Side-chain variants of a minibinder against a four helix bundle protein

The starting design is a 70-residue, three-helix minibinder that lies against a mostly helical surface of its target, a four helix bundle protein from Bacteria candidate phyla. None of these binders has been made or assayed, and all structures and outcomes are computed.

Target sequence: MSDFRDLEVWKEAHALTLEIYKVTNKLPKSEQFVLISQIRRAAISVESNIAEGEGRYGKADRLRFFVDSRASIKEVQTQLLIIKDLYKTVSEETLGLFDRYEILIKKLNSLINYRRKYN

Starting binder sequence: MSPMDKVNAKYDKKAEALFKKYGLPFSSAFLTLEMLKAIRANPKALKEFVAILKAQSKEYDPLAKKYLSR

Folding the sequences together gives this model.
């Protein structure tokens, strides 16, 4: 475990953040301060907590950040469902992102379980 | 908590207080569709909520930019 940028869960989280920016760029500017800003912040929290957790020495500190990242994934997923319901033109794209975040949760759970046992 | 998460937690508390002030539905799974519909139906509350979010952006955006630029 060296640079968090080598960590596969971080790489996927970062790719998902870029997709969140891309899909939210398609939303009306009237959504900027509430819906767009909220989901972008949640997406950044997903990857930044993974990065923060990977950089920690203490096992408890590391796991705490990974748990916080998992909670942020749930926030993104909730807001993707809101976008899906409000904006039909992006509903397939947002549902696809929801599913990719679900896969990310599974990968993060595996990382948490591994670090709980071996680190 | 990350520095960005600390800023978000500070402003989430302000948002919760605002929703309570106006008798609006609030959930710890912030932000829900019910909350969004309720705030949008109350122009006075919405104006105050946007002010909270603008203040949050002033603190948050430099931290996010620093994080994304490394």

On the binder's first helix, Met4 rests against target Ile44, and Asp5 hydrogen bonds to target Ser45 and Asn49. On the second, Leu33 meets target Ile82 and Leu86, and Arg40 forms a salt bridge with target Glu31. The third runs from the target's loop residues Phe33 and Val34 past its Arg41, bringing binder Tyr67 to target Trp10 and Glu47.

In round 1, with leucine 36 to lysine and valine 50 to serine, the binder likely ranks below the starting design. Binder Leu36 and Val50 cover target Val34 and Phe33, respectively, and the variant cannot be placed reliably. Polar side chains probably suit this hydrophobic loop poorly.

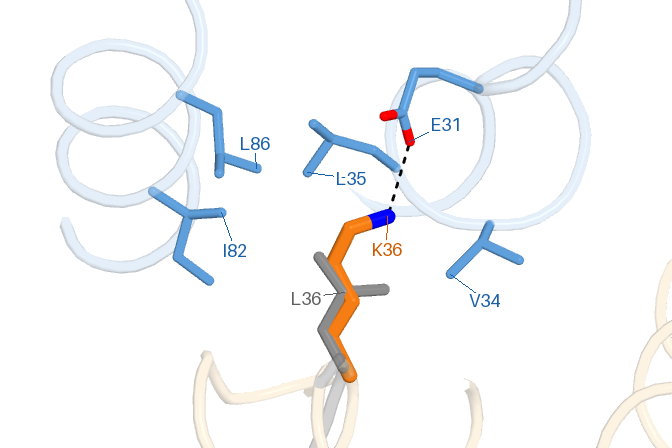
Leucine 36 to lysine, with the old side chain gray, the new one orange and target residues, including Val34 and Leu35, blue. Dashes in these pictures mark polar contacts in a single prediction; the text counts only contacts that most of the models share.

In round 2, leucine 33 to aspartate and arginine 40 to phenylalanine are predicted to weaken binding greatly. The pair puts a charge where the binder meets target Ile82 and Leu86 and removes the partner of target Glu31. Either could be costly, but no dependable structure shows what follows.

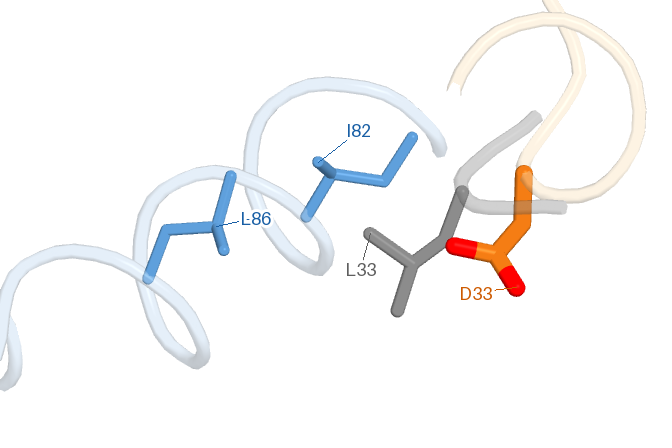
Leucine 33 to aspartate, beside target Ile82 and Leu86.

In the round 3 variant, aspartate 5 to proline with arginine 40 to tryptophan, modelled recognition of the target is poorer. The original side chains bond to target Ser45, Asn49 and Glu31, while the new contacts are uncertain. Proline may also disturb the first helix.

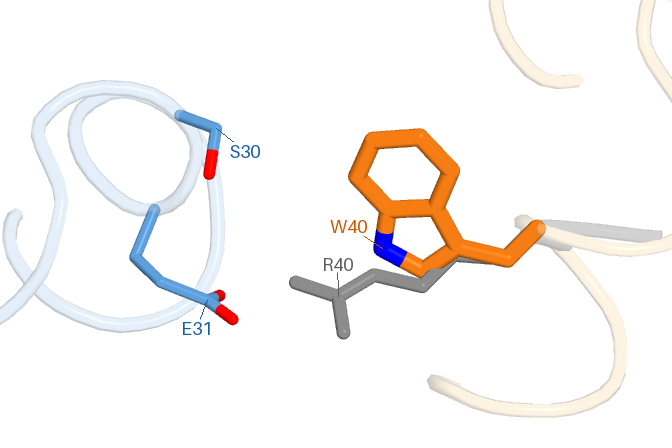
Arginine 40 to tryptophan, laid onto the earlier design's pose near target Ser30 and Glu31.

Introduced in round 4, serine 2 to alanine gives a predicted affinity that is about conserved. This binder loop residue grazes target Ser48, Asn49 and Phe65 before the mutation and target Glu52 after it. Binder Asp5 loses its hydrogen bonds, while the backbone of binder Leu31 gains a bond to target Gln79. The mutation is not kept.

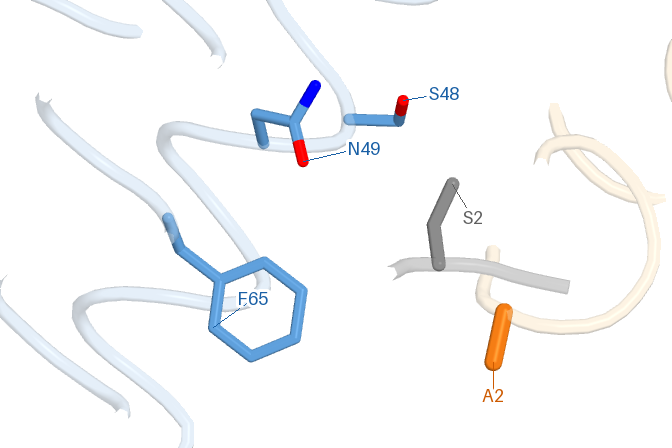
Serine 2 to alanine, near target Ser48, Asn49 and Phe65.

With tyrosine 67 to methionine and arginine 70 to histidine, the round 5 binder likely ranks below the starting design. Met67 still lies against target Ile44 and Glu47 but lacks the tyrosine's hydrogen bonds to target Trp10 and Glu47, a plausible cause. Binder His70 also gives up the arginine's faint contact with target Phe4 and Arg5.

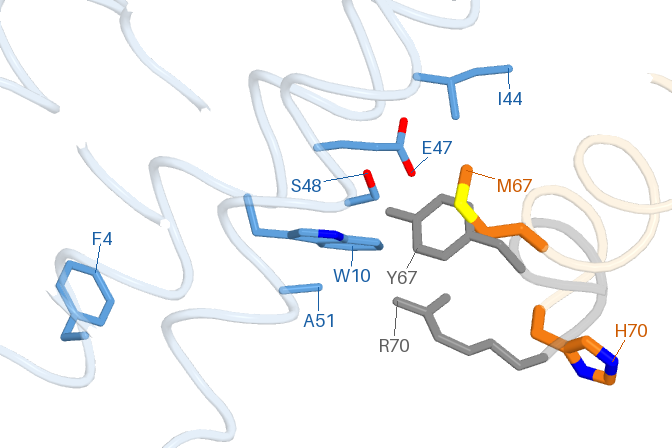
Tyrosine 67 to methionine and arginine 70 to histidine, with target Phe4, Trp10, Ile44 and Glu47.

In round 6, methionine 1 to valine and asparagine 8 to glutamate are predicted to leave binding about unchanged. Binder residue 1 only brushes target Phe65 in either form. Glu8 turns light contacts into a salt bridge with target Arg41 and a hydrogen bond to target Ser45, but binder Met4 and Asp5 lose their contacts, which may offset the gain. Neither mutation is kept.

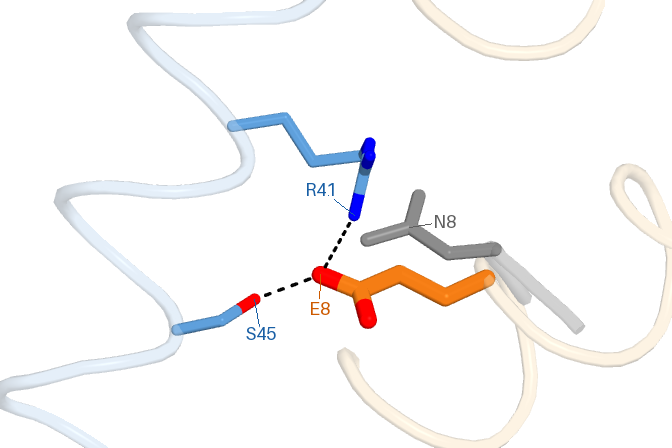
Asparagine 8 to glutamate, beside target Arg41 and Ser45.

In the round 7 variant, leucine 31 to isoleucine with valine 50 to leucine, predicted recognition is essentially intact. In the binder's loop, Ile31 settles against target Gln38 where leucine made only glancing contacts, while binder Leu50 sits more loosely on target Phe33 than valine did. These conservative swaps appear tolerated but are not carried forward.

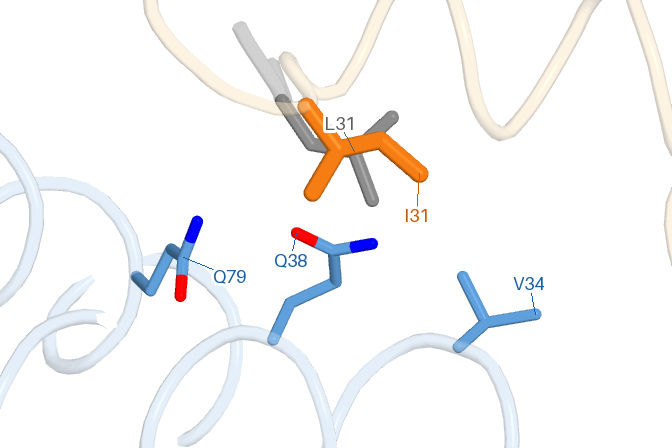
Leucine 31 to isoleucine, among target Val34, Gln38 and Gln79.

Introduced in round 8, leucine 33 to methionine and tyrosine 67 to asparagine compromise the predicted affinity. The variant has no trustworthy placement. Asparagine is probably too short to span target Trp10, Ile44 and Glu47 as tyrosine does, though methionine may also fit target Ile82 and Leu86 less well.

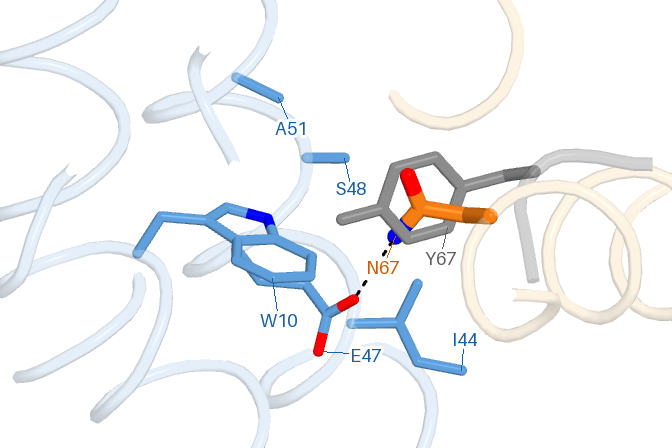
Tyrosine 67 to asparagine, with target Trp10, Ile44 and Glu47.

With serine 2 to alanine and tyrosine 67 to valine in round 9, the binder likely ranks below the starting design. Its contacts are unresolved, but Ala2 alone was neutral, which points to Val67. Valine has neither the ring that covers target Ile44 and Ser48 nor the hydroxyl to bond with target Trp10 and Glu47.

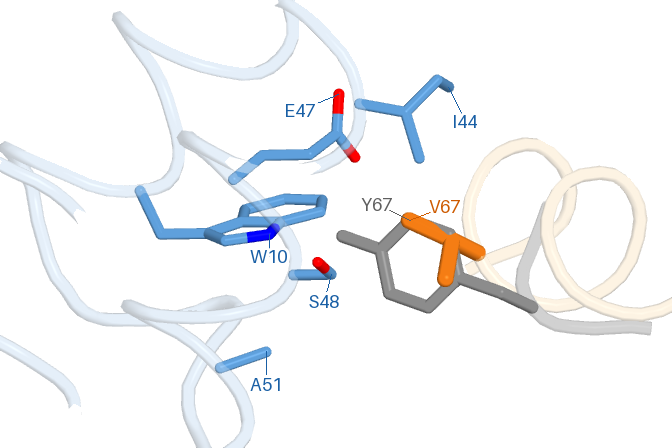
Tyrosine 67 to valine, with target Trp10, Ile44, Glu47 and Ser48.

In round 10, arginine 40 to valine is predicted to weaken binding. Arginine pairs with target Glu31, and the valine variant finds no clear position on the target. The cost could lie in losing that pairing or in placing a short, β-branched, nonpolar residue at a polar site on a helix.

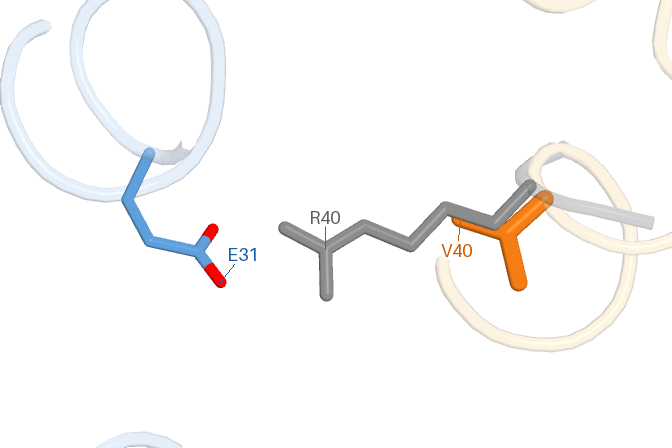
Arginine 40 to valine, opposite target Glu31.

In the round 11 variant, methionine 4 to phenylalanine with serine 57 to asparagine, computed recognition is poorer. Binder Met4 leans on target Ile44, and binder Ser57 hydrogen bonds to target Arg41. Larger replacements may crowd these sites, but the modelled complex is too uncertain to tell.

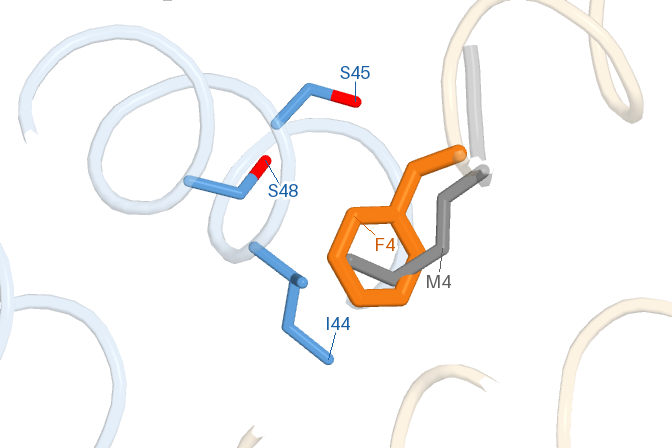
Methionine 4 to phenylalanine, near target Ile44, Ser45 and Ser48.

Introduced in round 12, aspartate 5 to asparagine and arginine 70 to glutamine give a predicted affinity that is greatly improved. Asn5 keeps the hydrogen bond to target Asn49, while binder Asn8 takes over the bond to target Ser45 and rests on target Arg41, which loses its bond to binder Ser57. Gln70, like arginine, only skims target Phe4 and Arg5. Each mutation may relieve a repulsion, with target Asp68 and Arg5 respectively, but their effects cannot be separated. This variant becomes the best design so far.

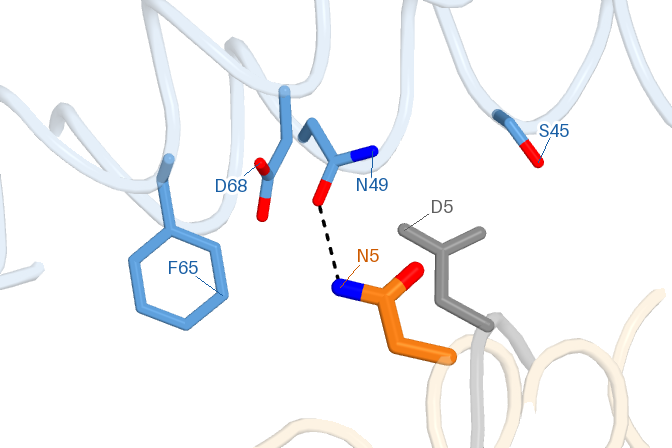
Aspartate 5 to asparagine, with target Ser45, Asn49, Phe65 and Asp68.

With leucine 53 to phenylalanine and leucine 68 to aspartate, the round 13 binder likely ranks far below the best design so far. Leu53 sits on target Phe33 and Val34, and Leu68 lightly touches a patch that includes target Ile44 and Glu47. No reliable complex emerges, so crowding by the ring and repulsion between aspartate and target Glu47 remain conjectures.

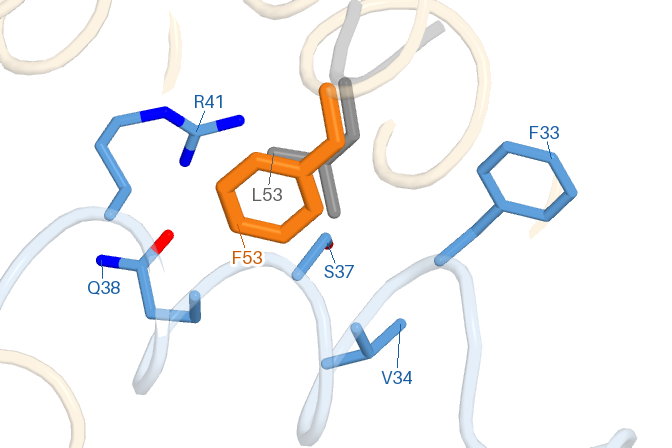
Leucine 53 to phenylalanine, among target Phe33, Val34, Gln38 and Arg41.

In round 14, leucine 31 to glycine is predicted to weaken binding. Leucine brushes target residues including Val34, Leu35 and Gln79, whereas glycine makes no lasting contact. These light contacts may add up, or glycine may leave the binder's loop too flexible.

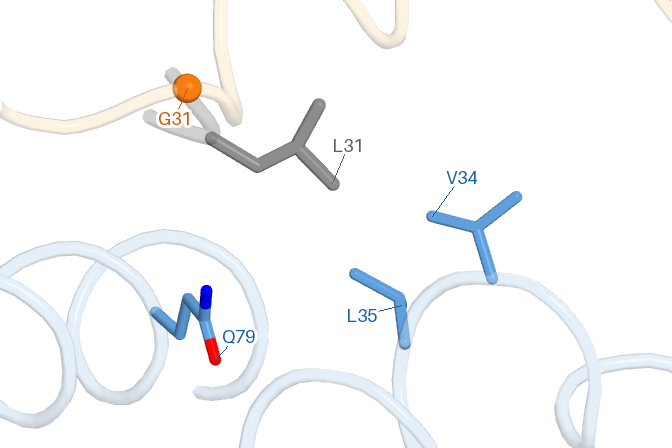
Leucine 31 to glycine, near target Val34, Leu35 and Gln79.

In the round 15 variant, aspartate 12 to lysine, predicted recognition is better. Asp12, on the binder's first helix, has no persistent partner, while lysine just reaches target Glu75. A positive charge probably suits this acidic neighbour better than a negative one. Binder Ser2, Met4 and Leu53 also gain packing against target Phe65, Ser48 and Gln38, respectively. Lys12 is carried forward.

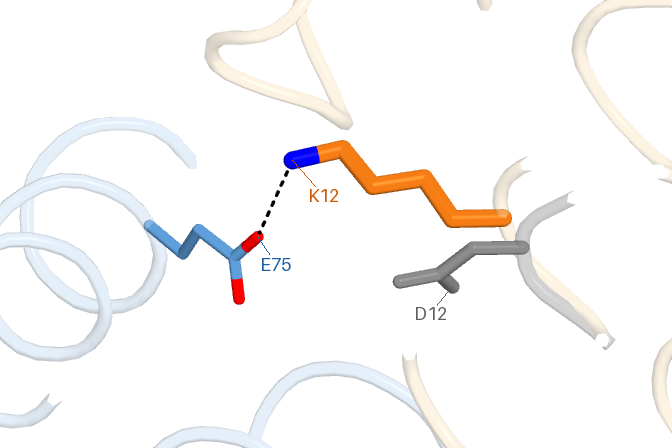
Aspartate 12 to lysine, opposite target Glu75.

Introduced in round 16, arginine 40 to glutamate roughly conserves the predicted affinity. The salt bridge with target Glu31 gives way to like charges close together, so the contacts do not explain the result. Given the cost of valine, a long polar side chain may matter more than its sign, although valine was tried in an earlier design. Arg40 stays.

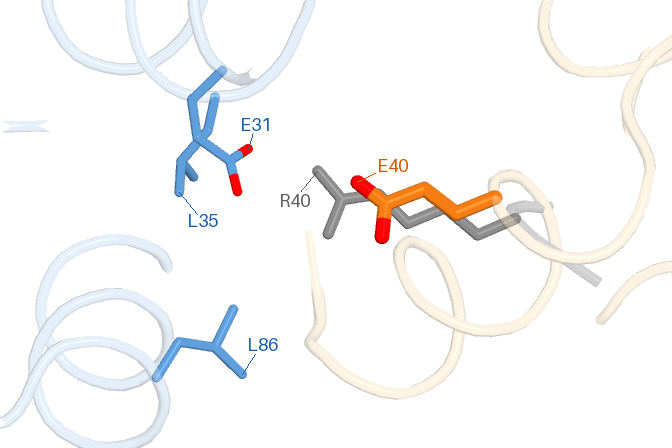
Arginine 40 to glutamate, with target Glu31, Leu35 and Leu86.

With methionine 4 to phenylalanine and phenylalanine 49 to glycine in round 17, the binder likely ranks far below the best design so far. Binder Phe4 meets target Ser48 as methionine did, but Gly49 loses the ring's contact with target Val34 and may destabilize the third helix. Binder Tyr67 also slips off target Ile44. Both mutations could contribute.

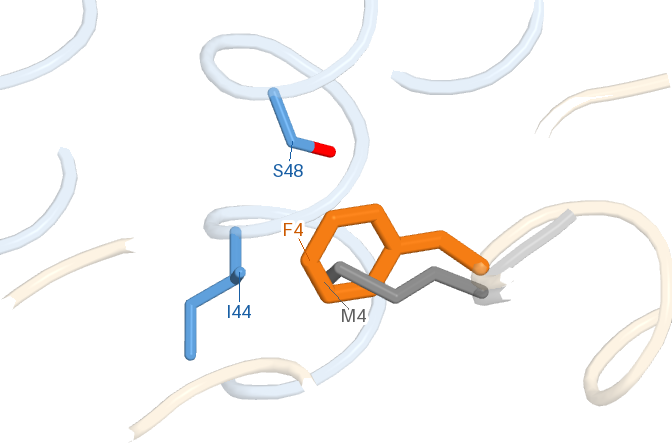
Methionine 4 to phenylalanine, beside target Ile44 and Ser48.

In round 18, leucine 53 to aspartate and tyrosine 60 to phenylalanine are predicted to strengthen binding. Asp53 stays against target Phe33 and Val34 and adds hydrogen bonds to target Ser37 and Gln38 and a salt bridge with target Arg41. Phe60 gives up hydrogen bonds to target Ser45 and the Arg41 backbone but now lies on target Ile44 as well as Arg41, to which binder Ser57 bonds again. Aspartate seems to satisfy the polar rim of the hydrophobic loop, although neither mutation is tried alone. Both are carried forward.

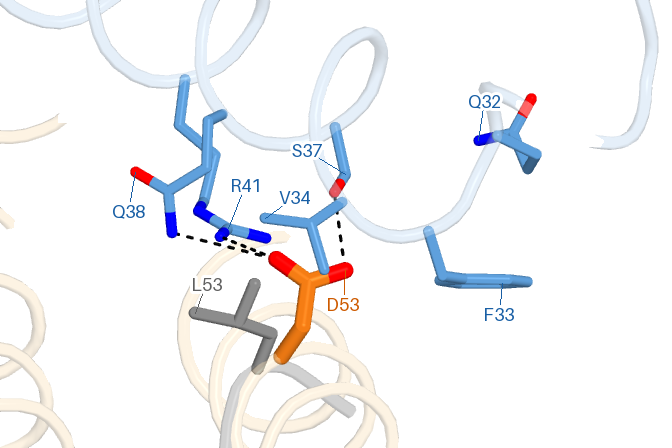
Leucine 53 to aspartate, among target Phe33, Val34, Ser37, Gln38 and Arg41.

In the round 19 variant, leucine 31 to threonine with arginine 40 to tyrosine, modelled recognition is poorer. Thr31 trades packing on target Gln79 for hydrogen bonds to target Glu75, and Tyr40 only grazes the arginine's partner, target Glu31. Binder Lys12 loses a salt bridge with target Glu75, perhaps through competition with threonine, and binder Asp53 loses its bond to target Gln38.

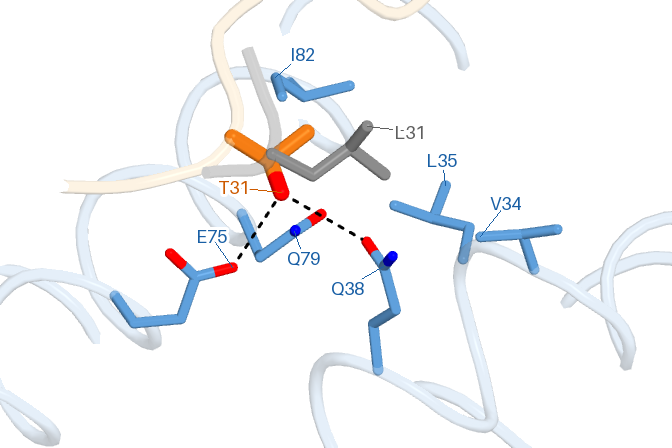
Leucine 31 to threonine, with target Val34, Gln38, Glu75 and Gln79.

The best design overall is that of round 18, which is predicted to bind far better than the start. It carries aspartate 5 to asparagine, aspartate 12 to lysine, leucine 53 to aspartate, tyrosine 60 to phenylalanine and arginine 70 to glutamine, and its interface is modelled with confidence.

Final binder sequence: MSPMNKVNAKYKKKAEALFKKYGLPFSSAFLTLEMLKAIRANPKALKEFVAIDKAQSKEFDPLAKKYLSQ

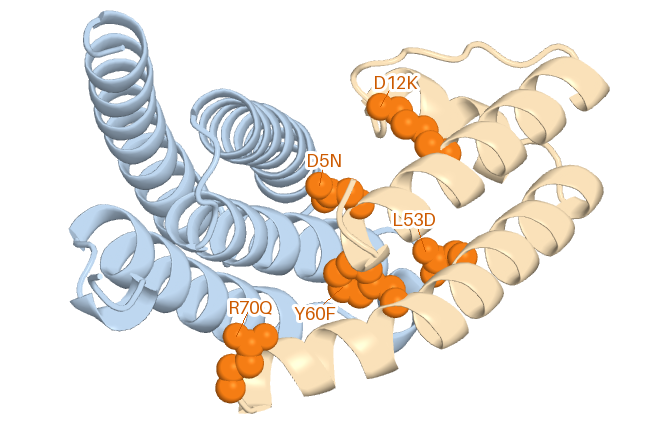
The final complex, with the target pale blue, the binder pale orange and side chains that differ from the start as orange spheres.

Against this target, the predictions favor a polar first helix without acidic residues at binder positions 5 and 12. There, Asn5 bonds to target Asn49 and Asp68, Asn8 to target Ser45, and Lys12 pairs with target Glu75. They favor surrounding target Arg41 with binder Asp53, Gln56, Ser57 and an aromatic ring at 60, and keeping binder Tyr67 to reach target Trp10 and Glu47. Support for Asn5 with Gln70, and for Asp53 with Phe60, applies to each pair as a whole.

The predictions also favor hydrophobic side chains at binder positions 49 and 50 over target Val34 and Phe33, at 33 against target Ile82 and Leu86, and at 31 and 36, with a long charged residue at 40. They disfavor glycine at 31, valine at 40 and smaller replacements for Tyr67. On the weaker evidence of paired mutations, they also argue against aromatic residues at 4, 40 and 53, charges at 33, 36 and 68, and proline or glycine at contact positions in the binder's helices.